Student: An arginine stands out among the acidic residues at this site on a nucleoside-diphosphate kinase from the Parcubacteria group. The target sequence is: MNKQVHLERTLVLLKPDAIHRGIVGEILHRFERVGAKMTGLKLLVSERDTAMKHYGEDLARRRGEVVRQRMIAMLTSGSIIAIVFEGVDMVEVARKLVGATEPKNAVPGTIRGDFAHVSYRYADEKGIGIFNLIHASASPEEAEAEIAVWFKQEELVIHNPDYTHYTLREED

The starting minibinder, 78 residues long, is: GDKKLIKKFKKALKKIVKEMKKVKKSGKGVRRKYRKARQEMQKLFSELFEKLPTSESRKEAAKAFYKEYQELYQIARQ

Predicted complex (target, then binder):
Amino acid sequence: MNKQVHLERTLVLLKPDAIHRGIVGEILHRFERVGAKMTGLKLLVSERDTAMKHYGEDLARRRGEVVRQRMIAMLTSGSIIAIVFEGVDMVEVARKLVGATEPKNAVPGTIRGDFAHVSYRYADEKGIGIFNLIHASASPEEAEAEIAVWFKQEELVIHNPDYTHYTLREED
Amino acid sequence: GDKKLIKKFKKALKKIVKEMKKVKKSGKGVRRKYRKARQEMQKLFSELFEKLPTSESRKEAAKAFYKEYQELYQIARQ
Repeated sequence: MNKQVHLERTLVLLKPDAIHRGIVGEILHRFERVGAKMTGLKLLVSERDTAMKHYGEDLARRRGEVVRQRMIAMLTSGSIIAIVFEGVDMVEVARKLVGATEPKNAVPGTIRGDFAHVSYRYADEKGIGIFNLIHASASPEEAEAEIAVWFKQEELVIHNPDYTHYTLREED
Repeated sequence: GDKKLIKKFKKALKKIVKEMKKVKKSGKGVRRKYRKARQEMQKLFSELFEKLPTSESRKEAAKAFYKEYQELYQIARQ
């Protein structure tokens, strides 16, 4: 049981399929209506070196180099939107909003459950990375590393904590 | 090496936390000093991250950063 409030940042990437399908506004709205604070946003085509740092050698050790290369190819195949959100327990909150990694199993009400339907079986048959719209950091430590991969310090908006936040209701 | 860089980084972060404890105890300029301390921690992490060659060393640095970043936040909010 975690008794402490954790103010966290998390990385979200809208992948090329989300942008091609024209659902960026729908996705951003989901985060805004839960009160997530955006502290970084940019549209880019990923450099290969950046994508290789995001999908690093630990992914290759866990899932194999073929899977890693497919993920890198997918991420560099078109424009992406990199976003930093900040809030209480924001890593977990973002993952809840996104839903299960495999869209077929993502619950209705989540981004993947509402906007995608494909499966790993389909992606494997096609020899591609799965079209699942969005990346959200898996843990707070991973989130900080990923933010450092995708953003320079000057690209981030640094907020003072407001001790009386409308969403946090902190005294003093 | 990487271990030396990360050790120096951890010491720098802990020093920032210690200074913030003194600021909190004094009660003077807590909000402003917290903002500056956050910015400094983020800058140190970004600078270190660019120097680290492996996923493992980058993860170790990120873990250390997150730990001290949360400690800083807890001091300022209380």

How do they meet?

Tutor: The binder's second and third helices cover target strands, helices and loops, with binder Gln42 against that arginine, Arg9. Nothing here is measured: structures and outcomes all come from computational prediction. Each mutant is built on the incumbent, the best design so far.

Student: Which describes S55A, a stronger binder than the incumbent or a weaker one?

Tutor: Neither; predicted binding is equivalent. Binder Ser55, on the third helix, hydrogen-bonds to target Asp58. Alanine gives that up, so the bond seems dispensable. Serine stays.

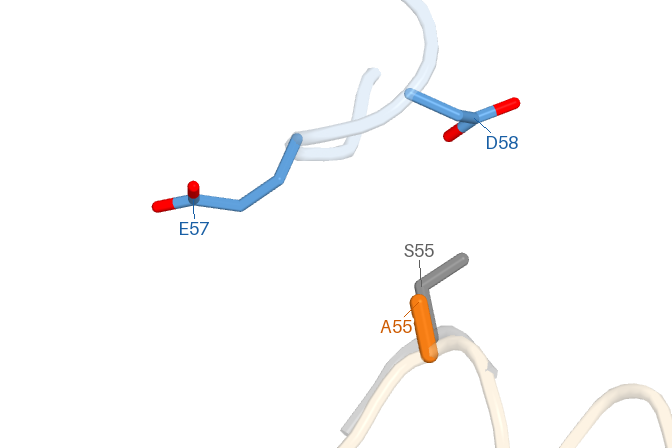
S55A beside target Glu57 and Asp58, with the old side chain gray, the new one orange and target residues blue. Here and below, any dashes link polar atoms that lie close in one sampled model; the discussion ignores those that don't recur across predictions.

Student: Is the R38E, E56P mutant stronger?

Tutor: No, it is predicted to be far weaker. On the binder's second helix, Arg38 forms a salt bridge with target Glu86 and hydrogen-bonds to the backbone of target His159; glutamate loses both and faces a like charge. Proline removes binder Glu56's salt bridge with target Arg61 and may strain the helix. Either mutation could be responsible.

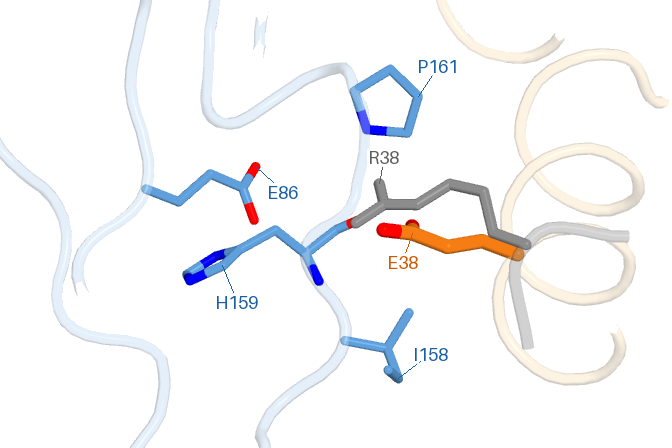
R38E with target Glu86, Ile158, His159 and Pro161.

Student: Does Y73H with R77N improve binding?

Tutor: Yes, predicted binding improves, making this the incumbent. Binder Tyr73, late in the third helix, rests on target Leu7 and hydrogen-bonds to target Glu170. The smaller histidine still touches Leu7 and bonds to its backbone instead. Binder Arg77 only grazes the target, and asparagine makes no lasting contact. The backbone bond may help, but neither mutation is tested alone.

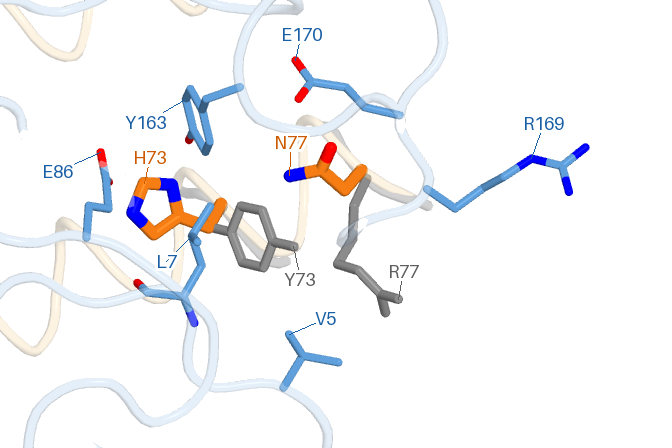
Y73H and R77N with target Val5, Leu7, Glu86 and Glu170.

Student: Rank S55E against the incumbent: which binds more strongly?

Tutor: The mutant is predicted stronger and takes over. Binder Ser55 has no persistent contact in the outgoing incumbent, whereas glutamate lies along target Gly56, Glu57 and Asp58 and hydrogen-bonds to the backbone of the latter two. That fit apparently outweighs the nearby negative charges.

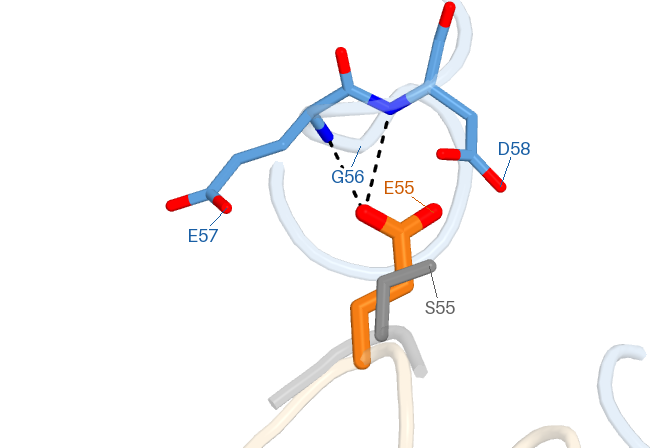
S55E with target Gly56, Glu57 and Asp58.

Student: Does F49W with H73L bind less well?

Tutor: Yes, far less well in the prediction. Tryptophan covers the same target Ala145, Ala148 and Val149 as binder Phe49, though its bulk may shift the second helix. Leucine at binder position 73 still touches target Leu7 but cannot hydrogen-bond to its backbone. The blame cannot be divided.

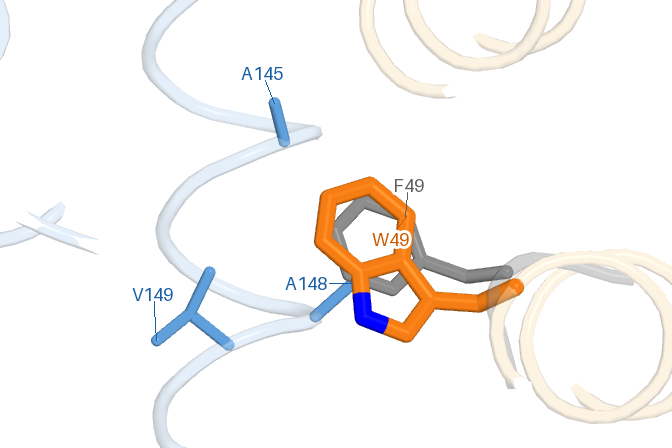
F49W with target Ala145, Ala148 and Val149.

Student: Is R58Q better described as stronger or weaker?

Tutor: Weaker, by prediction. Binder Arg58 only brushes target Lys53, and glutamine holds no contact. Further along the third helix, binder Ala62 and Tyr66 lose contact with target Glu144 and Glu141, respectively. Positive charge may suit this acidic surface, but the direct contacts explain little.

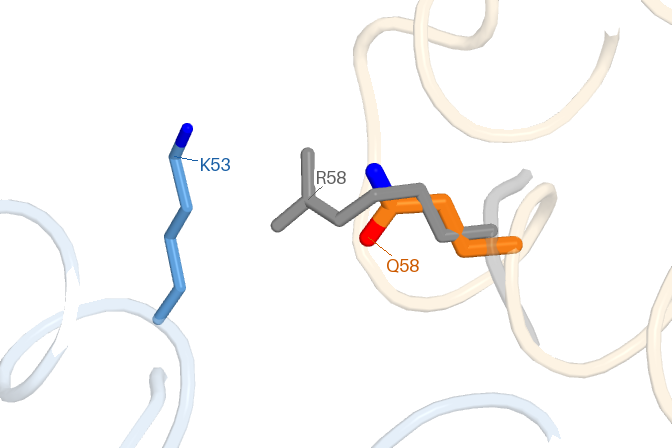
R58Q with target Lys53.

Student: Is the Y66K, Q74M mutant stronger than the incumbent?

Tutor: No, its modelled binding is much weaker. Binder Tyr66 hydrogen-bonds to target Glu8 and lies against Pro140 and Glu141. Lysine touches target Pro140 and Glu144 but loses the bond. Methionine leans on target Gln4, which binder Gln74 hardly reaches, and binder His73 loses its backbone bond. Losing the tyrosine is a plausible cause, though it is not isolated.

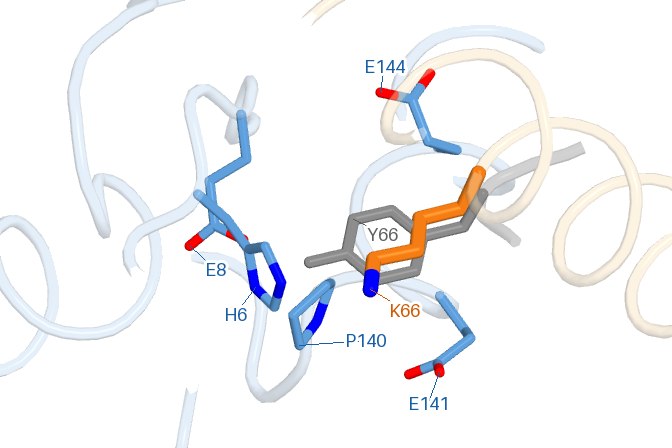
Y66K with target Glu8, Pro140, Glu141 and Glu144.

Student: Does binding improve with R32A?

Tutor: No, it is predicted to be on a par, so the incumbent stays. Binder Arg32, on the second helix, just skims target Asp172. Alanine drops that contact, while binder Arg31 gains a salt bridge to Asp172, perhaps compensating.

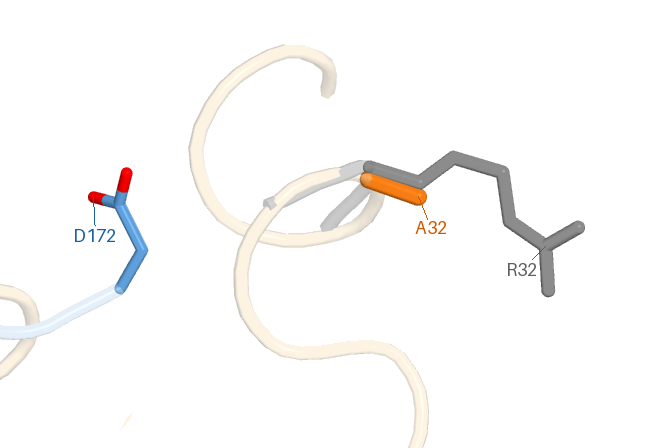
R32A with target Asp172.

Student: Which ranks higher, E55D or the incumbent?

Tutor: The incumbent is expected to bind more strongly. Aspartate keeps the backbone bond to target Glu57 but loses the one to Asp58, along with the snug fit against the target. It has the same charge as glutamate and is one carbon shorter, so reach seems to matter.

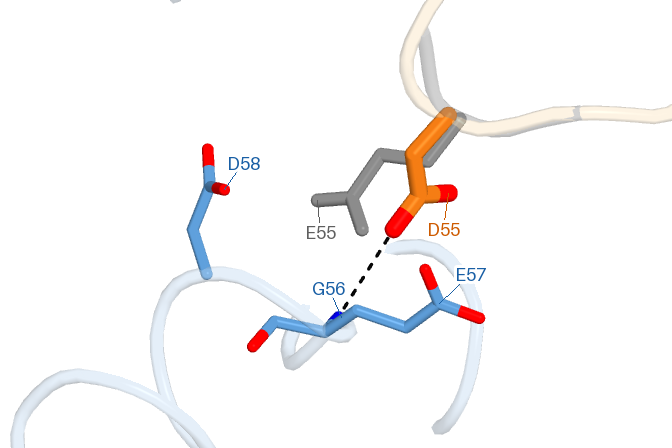
E55D with target Gly56, Glu57 and Asp58.

Student: Does R35L with Q42E bind less well?

Tutor: No, just as well in the model, and the incumbent is kept. Binder Arg35 rests on target Ile158, while leucine only grazes that loop. Binder Gln42 hydrogen-bonds to target Arg9 and Gln153; glutamate keeps the Gln153 bond and forms a salt bridge with Arg9. A gain and a loss may cancel, or both mutations may be neutral.

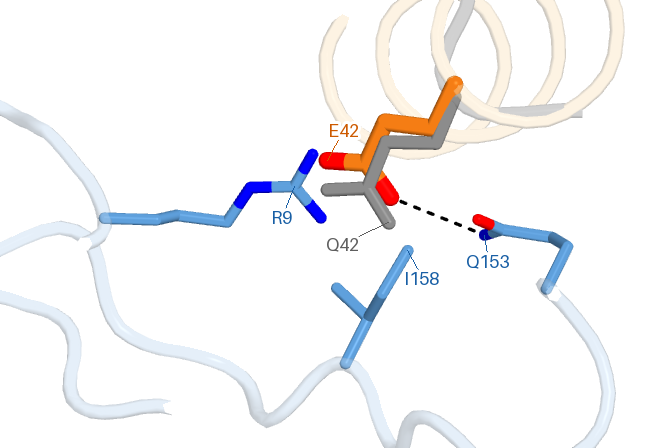
Q42E with target Arg9, Gln153 and Ile158.

Student: Is F45L with F49L a stronger binder or a weaker one?

Tutor: A far weaker one, as computed. The binder's two phenylalanines together cover target Glu144, Ala145, Ala148 and Val149. Leu45 retains only Glu144, and Leu49 only Ala148. Small target side chains leave a shallow surface that broad rings probably cover better, though neither ring's share is known.

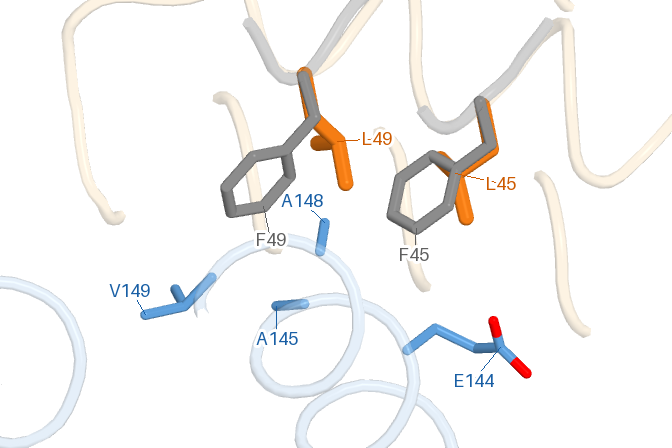
F45L and F49L with target Glu144, Ala145, Ala148 and Val149.

Student: Is H73R stronger than the incumbent?

Tutor: No, the prediction is far weaker. Arginine still touches target Leu7 and gains a salt bridge with Glu170, but its backbone bond goes to Val5 instead of Leu7. Binder Arg38, Gln39 and Gln42 also lose contacts, suggesting that the long side chain disturbs how the binder sits.

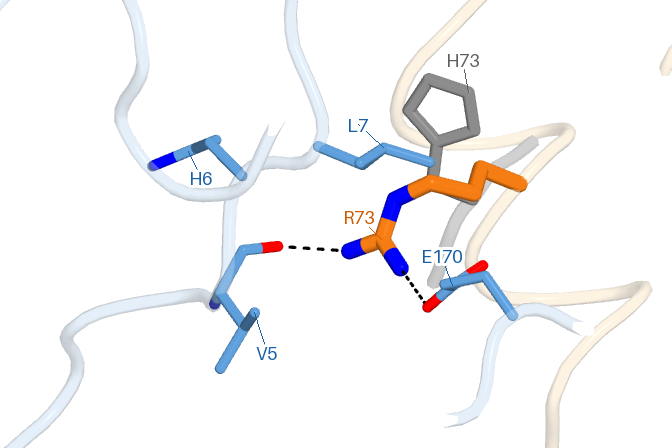
H73R with target Val5, His6, Leu7 and Glu170.

Student: Does Q70I improve binding?

Tutor: No, predicted binding declines sharply. Binder Gln70 lies against target His6 and hydrogen-bonds to the Leu7 backbone. Isoleucine keeps the His6 contact but cannot make that bond, and binder His73 loses its own bond to Leu7. This stretch of target backbone appears to need polar partners.

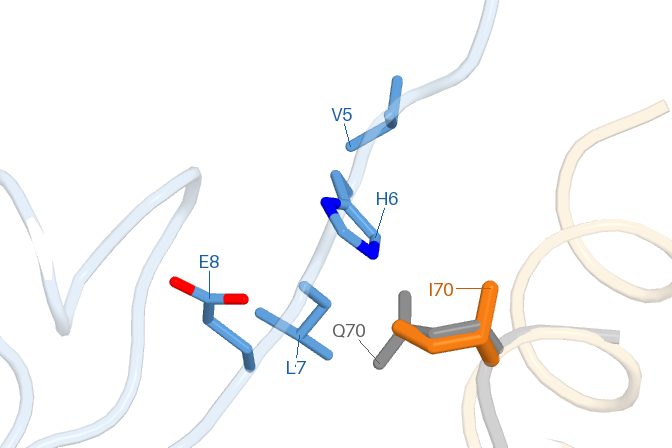
Q70I with target Val5, His6, Leu7 and Glu8.

Student: How does R32K rank against the incumbent?

Tutor: They look equivalent in the prediction, so arginine stays. Lysine keeps the charge but loses the faint touch on target Asp172. With alanine also tolerated, binder position 32 seems to contribute little.

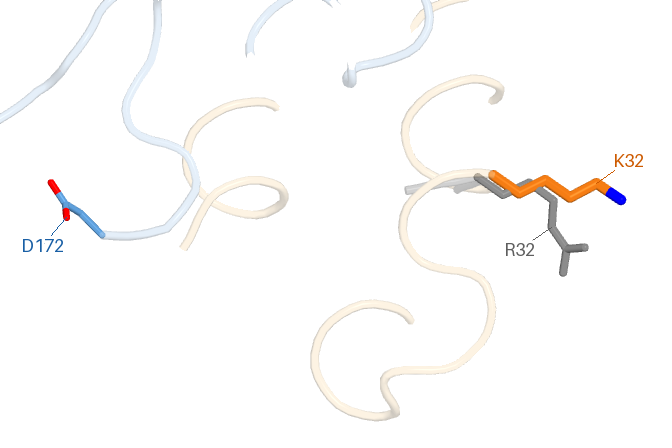
R32K with target Asp172.

Student: Does V30A bind less well?

Tutor: Yes, it is predicted to bind less well. Neither valine nor alanine at this spot on the binder's second helix keeps contact with the target, so direct contacts do not explain it. Binder Gln42 loses its bond to target Gln153, which may reflect a shifted helix.

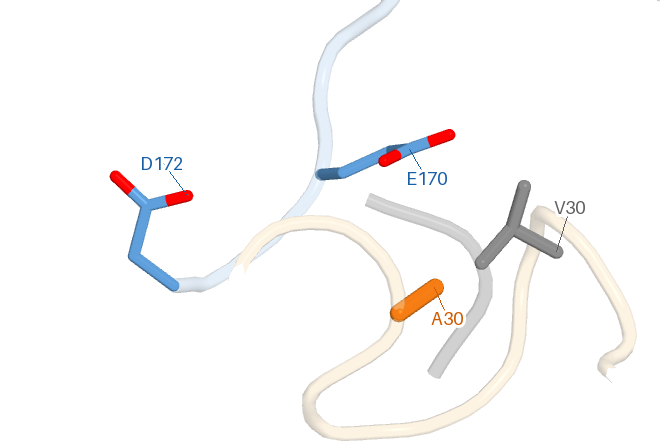
V30A with target Glu170 and Asp172.

Student: Which design is best overall?

Tutor: The one carrying Y73H, R77N and S55E, which has a confidently modelled interface and is predicted to bind far better than the start. Its sequence is: GDKKLIKKFKKALKKIVKEMKKVKKSGKGVRRKYRKARQEMQKLFSELFEKLPTEESRKEAAKAFYKEYQELHQIANQ

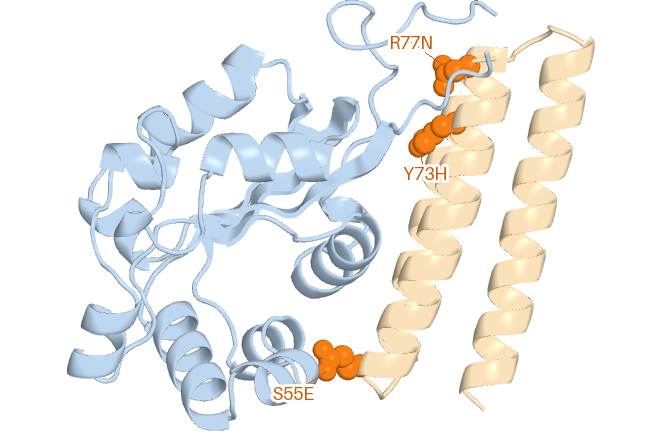
The final complex, with the target pale blue, the binder pale orange and side chains that differ from the start as orange spheres.

Student: What does this target want from a binder?

Tutor: The predictions favor polar side chains that reach its backbone: binder Gln70 and His73 at target Leu7, and Glu55 at target Glu57 and Asp58. Mutants changed in pairs also point, less certainly, to phenylalanines at binder positions 45 and 49 over the patch around target Ala148, Tyr66 by target Glu8, and Arg38 by the target's His159 loop. Binder position 42 seems to accept glutamine or glutamate opposite target Arg9, and position 32 is permissive.

They disfavor isoleucine at binder position 70, arginine at 73 and the shorter aspartate at 55. They also favor keeping binder Val30 and Arg58, despite little or no direct contact. Above all, avoid giving up a backbone hydrogen bond merely to gain a salt bridge or a greasier side chain.